Edits to an antibody Fv against a head-tail connector protein

Our target is a head-tail connector protein from Eubacteriales: MNDTKATIEKFEIDLNELKEFLNIYDNSDDTLLNSLVFAGKQYIKDYTGLTEEEMVEKKESLKIALFLIVSDLYDNRGQQSLQNKRNTMLTSILDMYCKNYLH

We start from this Fv, with VH and VL each numbered sequentially: VH: QVQLVQSGAEVKKPGSSVKVSCKASGGTFNNYIISWVRQAPGQGLEYLGWIRAIHGTTKYNEKFKGRVTITADKSTSTAYMELSSLRSEDTAVYYCARGSSGFGGMRTPLGYWGQGTMVTVSS VL: DVVMTQSPLSLPVTLGQPASISCRSSQSVPAFFGLYNLYWFQQRPGQSPRRLIYKGSNRDSGVPDRFSGSGSGTDFTLKISRVEAEDVGVYYCMQNRKGDYTFGQGTKLEIK

In silico complex, binder last:
Amino acid sequence: MNDTKATIEKFEIDLNELKEFLNIYDNSDDTLLNSLVFAGKQYIKDYTGLTEEEMVEKKESLKIALFLIVSDLYDNRGQQSLQNKRNTMLTSILDMYCKNYLH
Amino acid sequence: QVQLVQSGAEVKKPGSSVKVSCKASGGTFNNYIISWVRQAPGQGLEYLGWIRAIHGTTKYNEKFKGRVTITADKSTSTAYMELSSLRSEDTAVYYCARGSSGFGGMRTPLGYWGQGTMVTVSS
Amino acid sequence: DVVMTQSPLSLPVTLGQPASISCRSSQSVPAFFGLYNLYWFQQRPGQSPRRLIYKGSNRDSGVPDRFSGSGSGTDFTLKISRVEAEDVGVYYCMQNRKGDYTFGQGTKLEIK
Repeated sequence: MNDTKATIEKFEIDLNELKEFLNIYDNSDDTLLNSLVFAGKQYIKDYTGLTEEEMVEKKESLKIALFLIVSDLYDNRGQQSLQNKRNTMLTSILDMYCKNYLH
Repeated sequence: QVQLVQSGAEVKKPGSSVKVSCKASGGTFNNYIISWVRQAPGQGLEYLGWIRAIHGTTKYNEKFKGRVTITADKSTSTAYMELSSLRSEDTAVYYCARGSSGFGGMRTPLGYWGQGTMVTVSS
Repeated sequence: DVVMTQSPLSLPVTLGQPASISCRSSQSVPAFFGLYNLYWFQQRPGQSPRRLIYKGSNRDSGVPDRFSGSGSGTDFTLKISRVEAEDVGVYYCMQNRKGDYTFGQGTKLEIK
């Protein structure tokens, strides 16, 4: 039997803070940005092996990584392959949290 | 490569209006902010406003209090800045500039600049 | 109501020597994780401005590594490690505060 409703907090961010980081000052893309936040969280989980609960524990450290991922997805909506070659800042941050980073 | 090409120099009388164009090429247009910045002779840089063409969203420097209107034509990748009720103090070079994705994927303002458009306001 | 103050306003420098330009904001510059919404531009004589530094310390593509930006909070610095003849011009700092751009008054760099 699982007791699933008792303990799980979500890794959430302030959309207005994200928009300030991205220099976005209107609401026209709010639905898109929320979708990109969801995709970015999944990217972090896949890269690091962290669960969402573990991400909550490290929220302040992972926020910049999420914002960089969303920025890249937002700017490159038709050109996904180019973003991976230039994002060494992102990979440097994420490598710090990979479960298998240090053997 | 991104290029911004602006319309030619203008000589205007006080009280009239001027409309400067800025045509972008060599990259995407719609999702980036196109900003307008001016420079009076011997003076520094002054922000006027910007547009993001994909939604037509604008922001203006409050100092200009409705004298500036910024528009865009997505089909021609061209932004326009119109300054009304011209005064001699509006004599300046007017620049357009496009935002960029900086190194690391960050969205940043004023990454690419047009050649400038001289607007002279004299009687 | 933000004011950006540059010093010095005039900077004569000997070729090959370092140069340093200060930019001070009247209020803390918006930042996230040390990425300040603070920018540096170069304007050579008769040319359009060119961005050198974005988000406080990041060099734009094609900007020589002799240029570096640093600082935090209200105090920012542009350094040129060895000034070359092509560096003559006016340098501007700028902050972006919720889509409003505020420029410093400029620093004119000249070769003496």

Every structure and binding effect here is a model prediction, and experiments might show something different.

Mutant 1. VH H55Q, in CDR-H2, is predicted to be neutral for binding relative to the reference, our best design so far, which for now is the starting Fv. Histidine rests against target S28 and D29 and hydrogen-bonds to the aspartate. Glutamine keeps that bond without the packing, while VH N31 loses contacts with target Y74 and R77. A polar partner for the aspartate may be enough here. The reference stays.

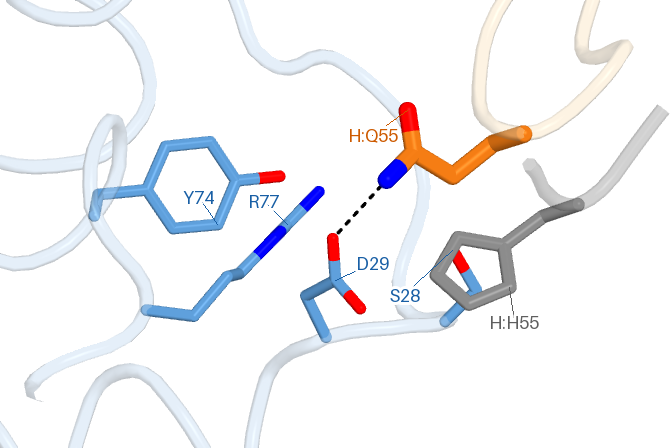
VH H55Q with target S28, D29, Y74 and R77, showing the old side chain in gray, the new one in orange and target residues in blue. Each close-up shows one of several predicted models, with close polar atoms joined by dashes; the text counts only contacts that most of the models share.

Mutant 2. The modelled grip of VH I54L, next door in CDR-H2, is no tighter or looser than before. Both isomers only graze target R77, so the swap has little to alter, although VH H55 stops leaning on target D29. We keep isoleucine.

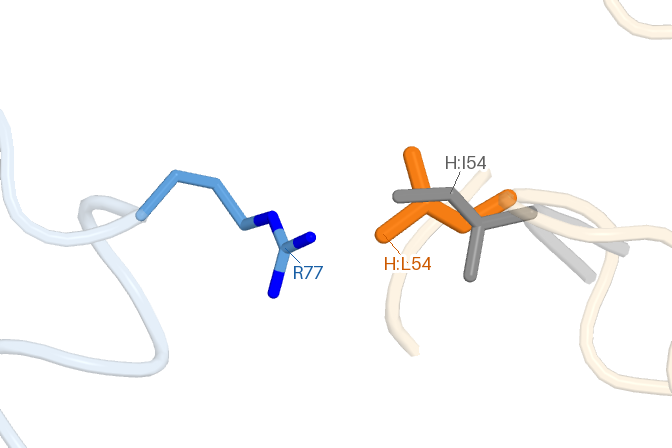
VH I54L beside target R77.

Mutant 3. With VL G99N applied in CDR-L3, binding is expected to be maintained. Glycine's backbone hydrogen-bonds to target Y25, whereas asparagine lies against that ring and bonds to target N23. Elsewhere, VL N37 gains a hydrogen bond to target E20, and VH S101 loses one to target D75. Such trades seem to cancel, and glycine stays.

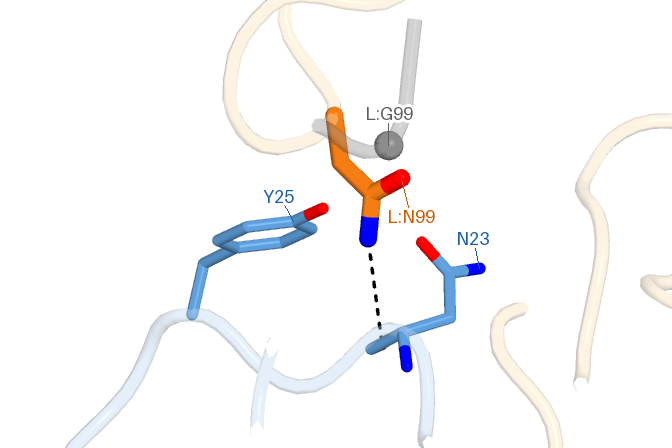
VL G99N with target N23 and Y25.

Mutant 4. We evaluate VL G99E, which badly hurts predicted binding. The glutamate cannot be placed reliably, so we have no contacts to compare with glycine's backbone bond to target Y25. One guess is that a negative charge is unwelcome on this acid-rich face of the target. We drop the edit.

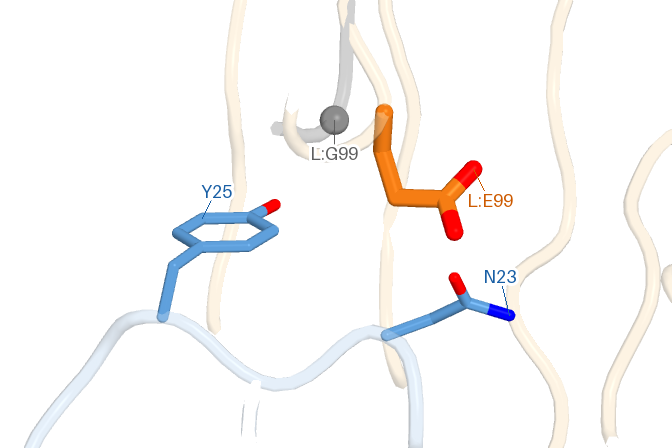
VL G99E with target N23 and Y25.

Mutant 5. VH S101R, in CDR-H3, against the reference: the computed advantage goes to the mutant. Serine offers target D75 a hydrogen bond, while arginine lies along that aspartate and forms a salt bridge. Pairing charges on this acidic helix probably explains the gain, though other contacts shift too: VH F103 meets target M89, and VH R107 gives up hydrogen bonds to target L22 and N23 while gaining one to target F21. This mutant becomes the reference.

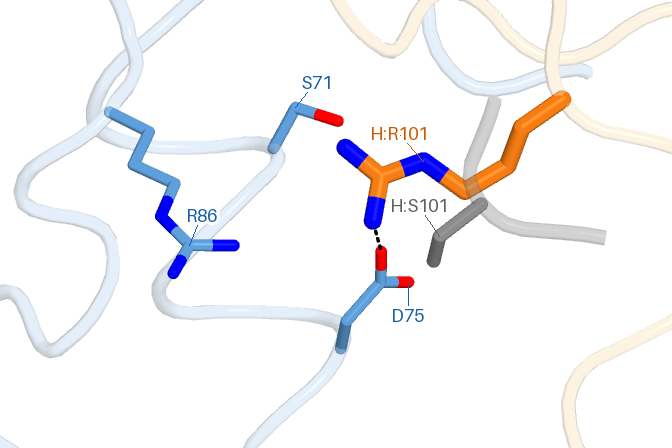
VH S101R with target S71, D75 and R86.

Mutant 6. The VH H55R mutant is predicted to associate about as readily as the reference. Arginine keeps histidine's packing against target S28 and D29 and turns the hydrogen bond to the aspartate into a salt bridge. VH R52 already pairs with that carboxylate, which may be why another positive charge adds little. Histidine stays.

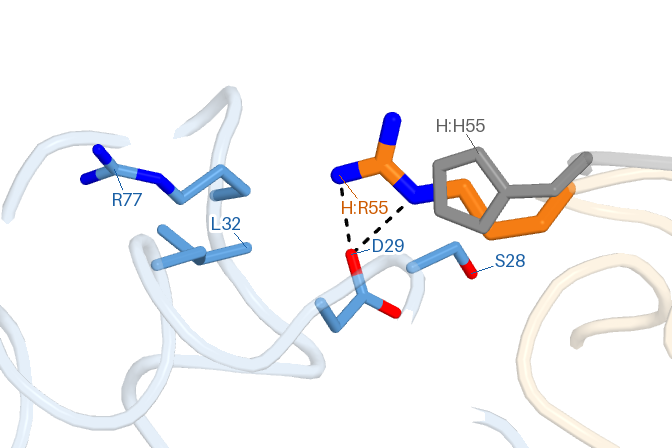
VH H55R with target S28, D29, L32 and R77.

Mutant 7. VH R52S, in CDR-H2, is strongly unfavorable for predicted binding. Arginine forms salt bridges with target D26 and D29, touches target I24 and hydrogen-bonds to target Y74. Serine, short and uncharged, makes no lasting contact. We appear to have removed the anchor on the target's acidic loop, so we keep arginine.

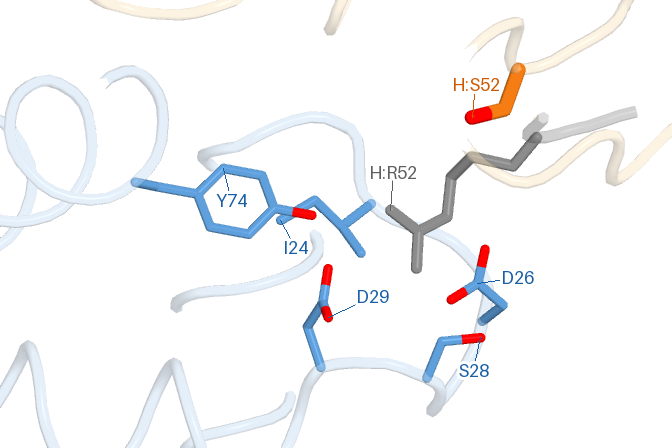
VH R52S with target I24, D26, D29 and Y74.

Mutant 8. The modelled grip of VL F32P, in CDR-L1, is tighter than before. Phenylalanine touches target E17, E20, F21 and F67, and proline keeps only the glutamates. Meanwhile VH N31 settles against target Y74 and hydrogen-bonds to its backbone. The smaller local footprint does not explain the gain, but proline restricts the backbone and may hold the loop in a useful shape. We carry this edit forward alongside VH S101R.

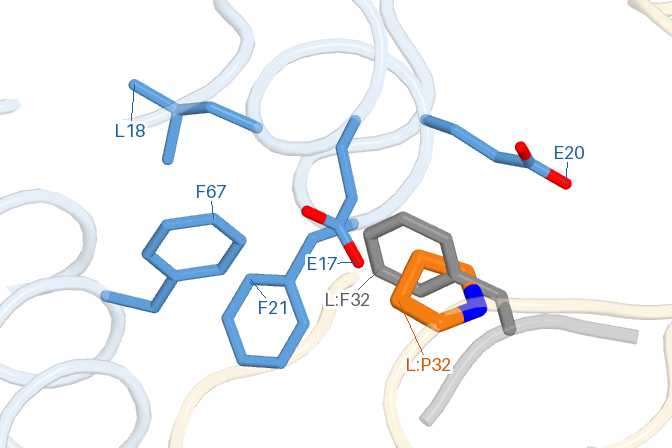
VL F32P with target E17, E20, F21 and F67.

Mutant 9. With VL G99I applied, binding is expected to be reduced. In this reference, glycine only brushes target Y25. Isoleucine presses against target N23 and Y25, but VH T57 loses its hydrogen bond to target D26. A branched, nonpolar side chain may fit this polar loop less easily than glycine or asparagine. We keep glycine.

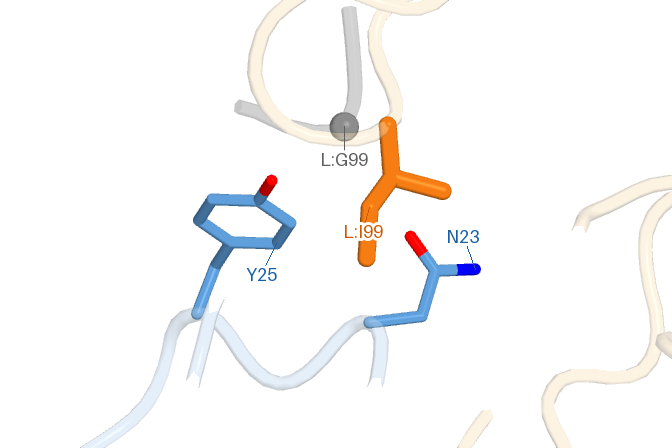
VL G99I with target N23 and Y25.

Mutant 10. We evaluate VH R107Q, in CDR-H3, which sharply lowers predicted binding. Arginine lies against target L22 and Y74, forms a salt bridge with target D75 and shares a backbone hydrogen bond with target F21. Glutamine merely skims target N23, and VH N31 loses its bonds to target Y74 and R77. Removing the charge and its packing seems to unsettle the neighboring loop too. Arginine stays.

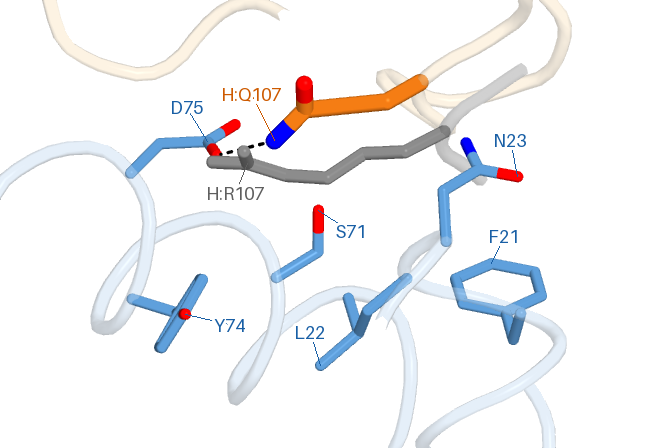
VH R107Q with target F21, L22, N23, Y74 and D75.

Mutant 11. VH R52Y against the reference: the computed advantage goes to the reference. Tyrosine still hydrogen-bonds to target Y74 and rests against it, but the salt bridges to target D26 and D29 disappear. The ring contact may explain why this costs less than serine, yet it apparently cannot replace the charge. We set it aside.

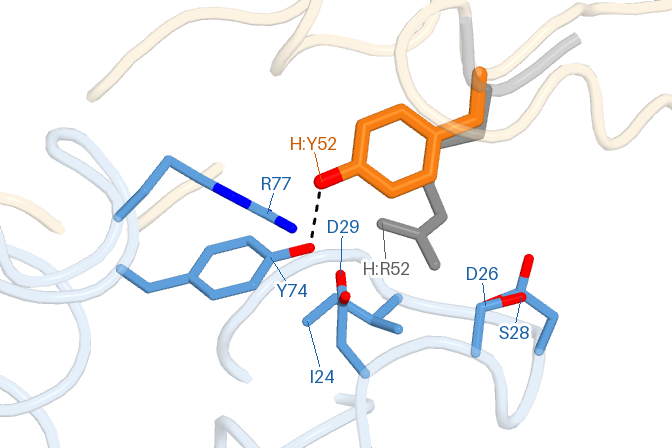
VH R52Y with target I24, D26, D29 and Y74.

Mutant 12. The VH G105K mutant, altered in CDR-H3, is predicted to associate less readily than the reference. The backbone hydrogen bond to target S71 survives, and lysine adds packing and a salt bridge with target D72. These contacts do not explain the loss. Perhaps the loop needs glycine's small size or flexibility, and we leave it in place.

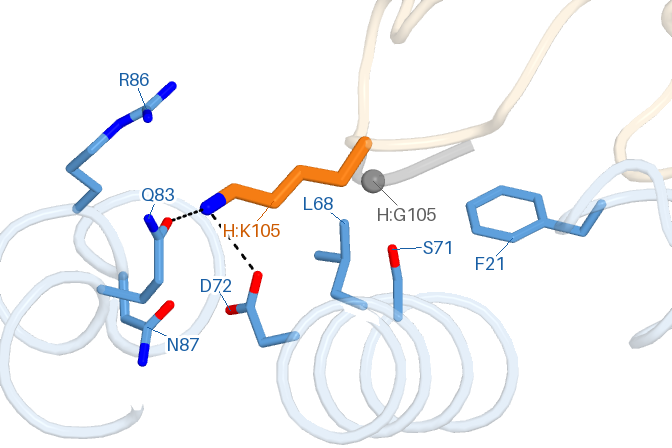
VH G105K with target L68, S71, D72 and R86.

Mutant 13. VH R107K is neutral for predicted binding. Lysine preserves the salt bridge to target D75, the backbone bond to target F21 and the contact with target L22, while touching target N23 instead of Y74. Set beside glutamine, this suggests that a long, positive side chain matters more than arginine's particular shape. The reference is unchanged.

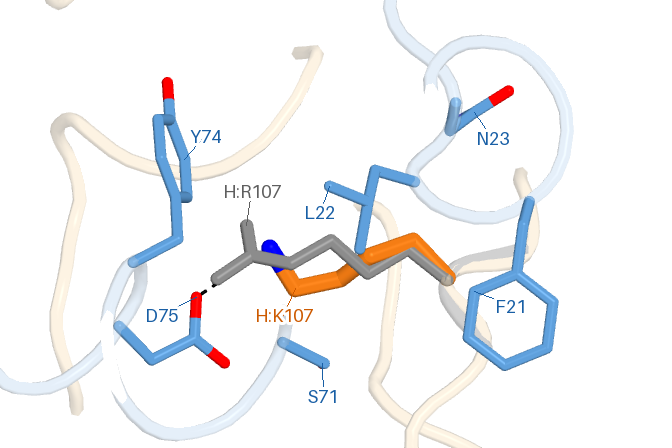
VH R107K with target F21, L22, N23, Y74 and D75.

Mutant 14. The modelled grip of VL N96M, in CDR-L3, is about as tight as before. Asparagine hydrogen-bonds to target Y25, and methionine nestles against it instead, while VH R101 loses its packing with target D75. Tyrosine offers both a hydroxyl and a ring, so either kind of partner may serve. We keep asparagine.

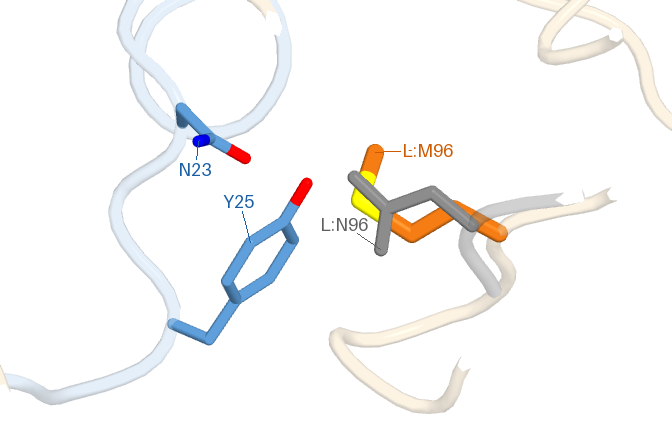
VL N96M with target N23 and Y25.

Mutant 15. With VH R107T applied, binding is expected to be greatly reduced. Like lysine, threonine keeps the backbone bond to target F21 and touches target L22 and N23 without the Y74 contact. Unlike lysine, it makes no salt bridge to target D75, which points to that charge pair as the main contribution here. We drop the edit.

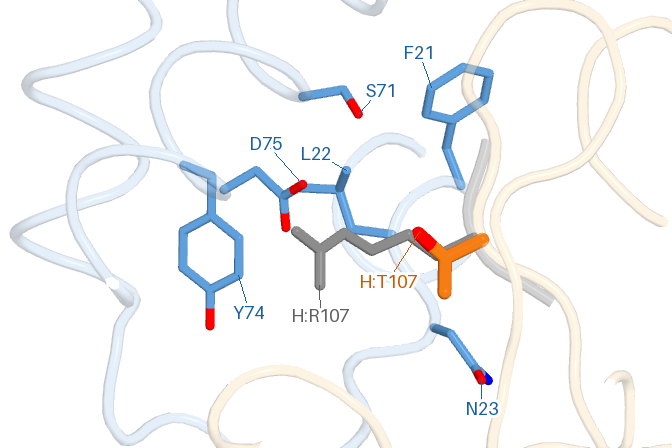
VH R107T with target F21, L22, N23, Y74 and D75.

Mutant 16. We evaluate VL P32H, which hurts predicted binding. Histidine keeps proline's contacts with target E17 and E20 and adds a hydrogen bond to the latter. Farther off, VH R52 leaves target I24, and VH R107 changes hydrogen-bond partners. Since both phenylalanine and histidine trail proline, loop shape may count for more here than added contact. Proline stays.

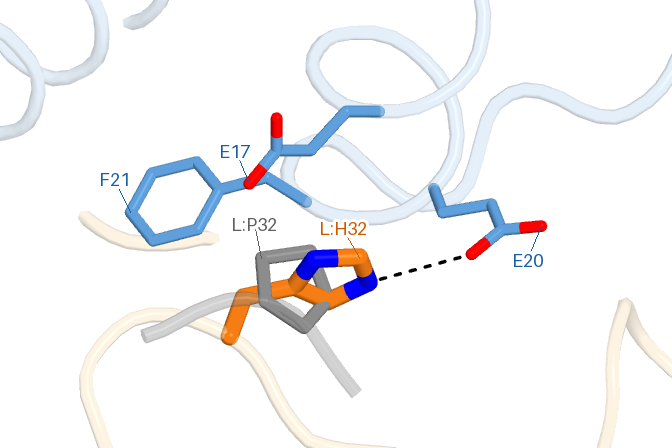
VL P32H with target E17, E20 and F21.

Mutant 17. VH G105P against the reference: the computed advantage lies with the reference. Proline retains the backbone bond to target S71 and adds contact with target L68 and D72, but VH R107 loses its backbone bond to target F21. Lysine and proline both add contacts yet fall short, which suggests a loop conformation that glycine adopts most easily. We keep glycine.

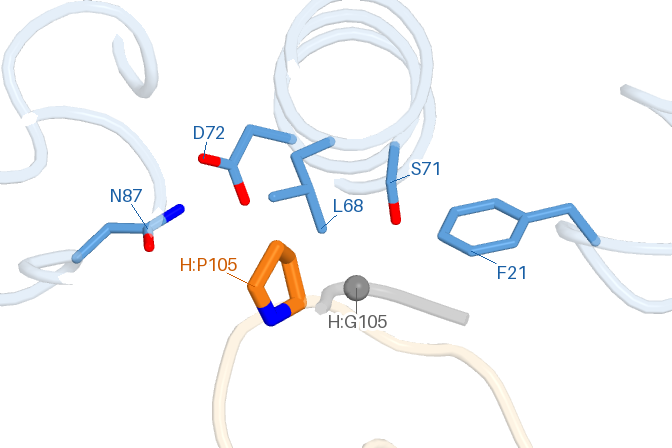
VH G105P with target F21, L68, S71 and D72.

Mutant 18. The VH R107G mutant is predicted to associate less readily than the reference. Glycine loses the salt bridge to target D75 and scarcely reaches target L22 and N23. However, VH F103 now meets target F21 and L68, and the backbone of VH M106 bonds to target D75. This rearrangement may explain why glycine costs less than glutamine or threonine. Arginine stays.

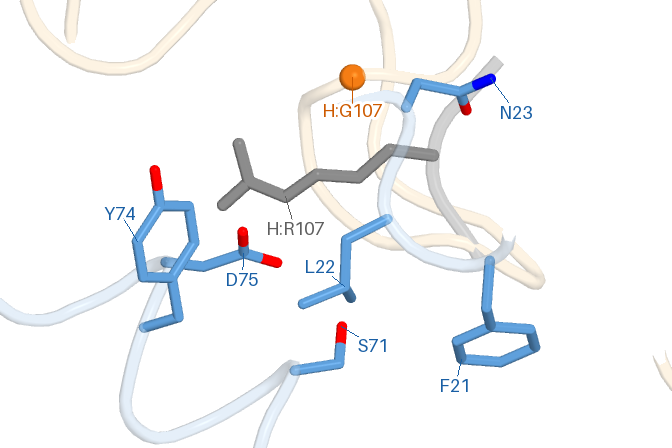
VH R107G with target F21, L22, N23, Y74 and D75.

The best design in the series carries VH S101R and VL F32P. It is predicted to bind far better than the start, with moderate confidence in its modelled interface.

Here is its sequence: VH: QVQLVQSGAEVKKPGSSVKVSCKASGGTFNNYIISWVRQAPGQGLEYLGWIRAIHGTTKYNEKFKGRVTITADKSTSTAYMELSSLRSEDTAVYYCARGSRGFGGMRTPLGYWGQGTMVTVSS VL: DVVMTQSPLSLPVTLGQPASISCRSSQSVPAPFGLYNLYWFQQRPGQSPRRLIYKGSNRDSGVPDRFSGSGSGTDFTLKISRVEAEDVGVYYCMQNRKGDYTFGQGTKLEIK

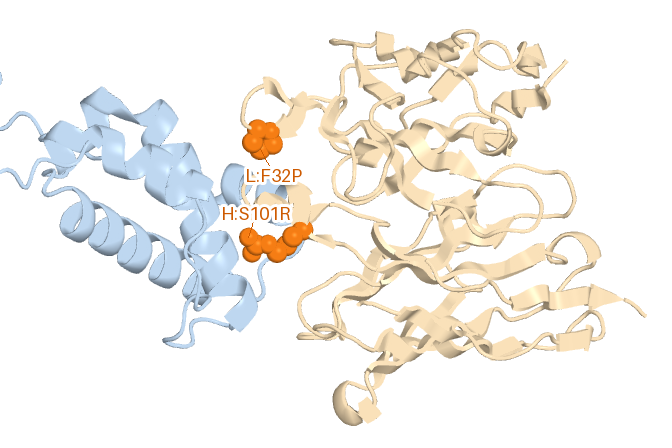
The whole final complex, with the target in pale blue, the binder in pale orange and the side chains that differ from the start as orange spheres.

So what does this target want from a binder? The predictions favor long, positive side chains at particular acidic sites: arginine at VH 52 for target D26 and D29, arginine at VH 101 for target D72 and D75, and arginine or lysine at VH 107 for target D75. They also favor glycine at VH 105 and proline at VL 32, probably for loop shape. Around these, VL F33 and VH M106 cover the hydrophobic patch at target F21, and VH W50 meets target Y25, though no mutant tests them.

There is some latitude: predicted binding holds with leucine at VH 54, glutamine or arginine at VH 55, methionine at VL 96 and asparagine at VL 99. The predictions argue against removing the charge at VH 52 or VH 107, placing glutamate or isoleucine at VL 99, and giving up VH G105 or VL P32 merely to add contacts.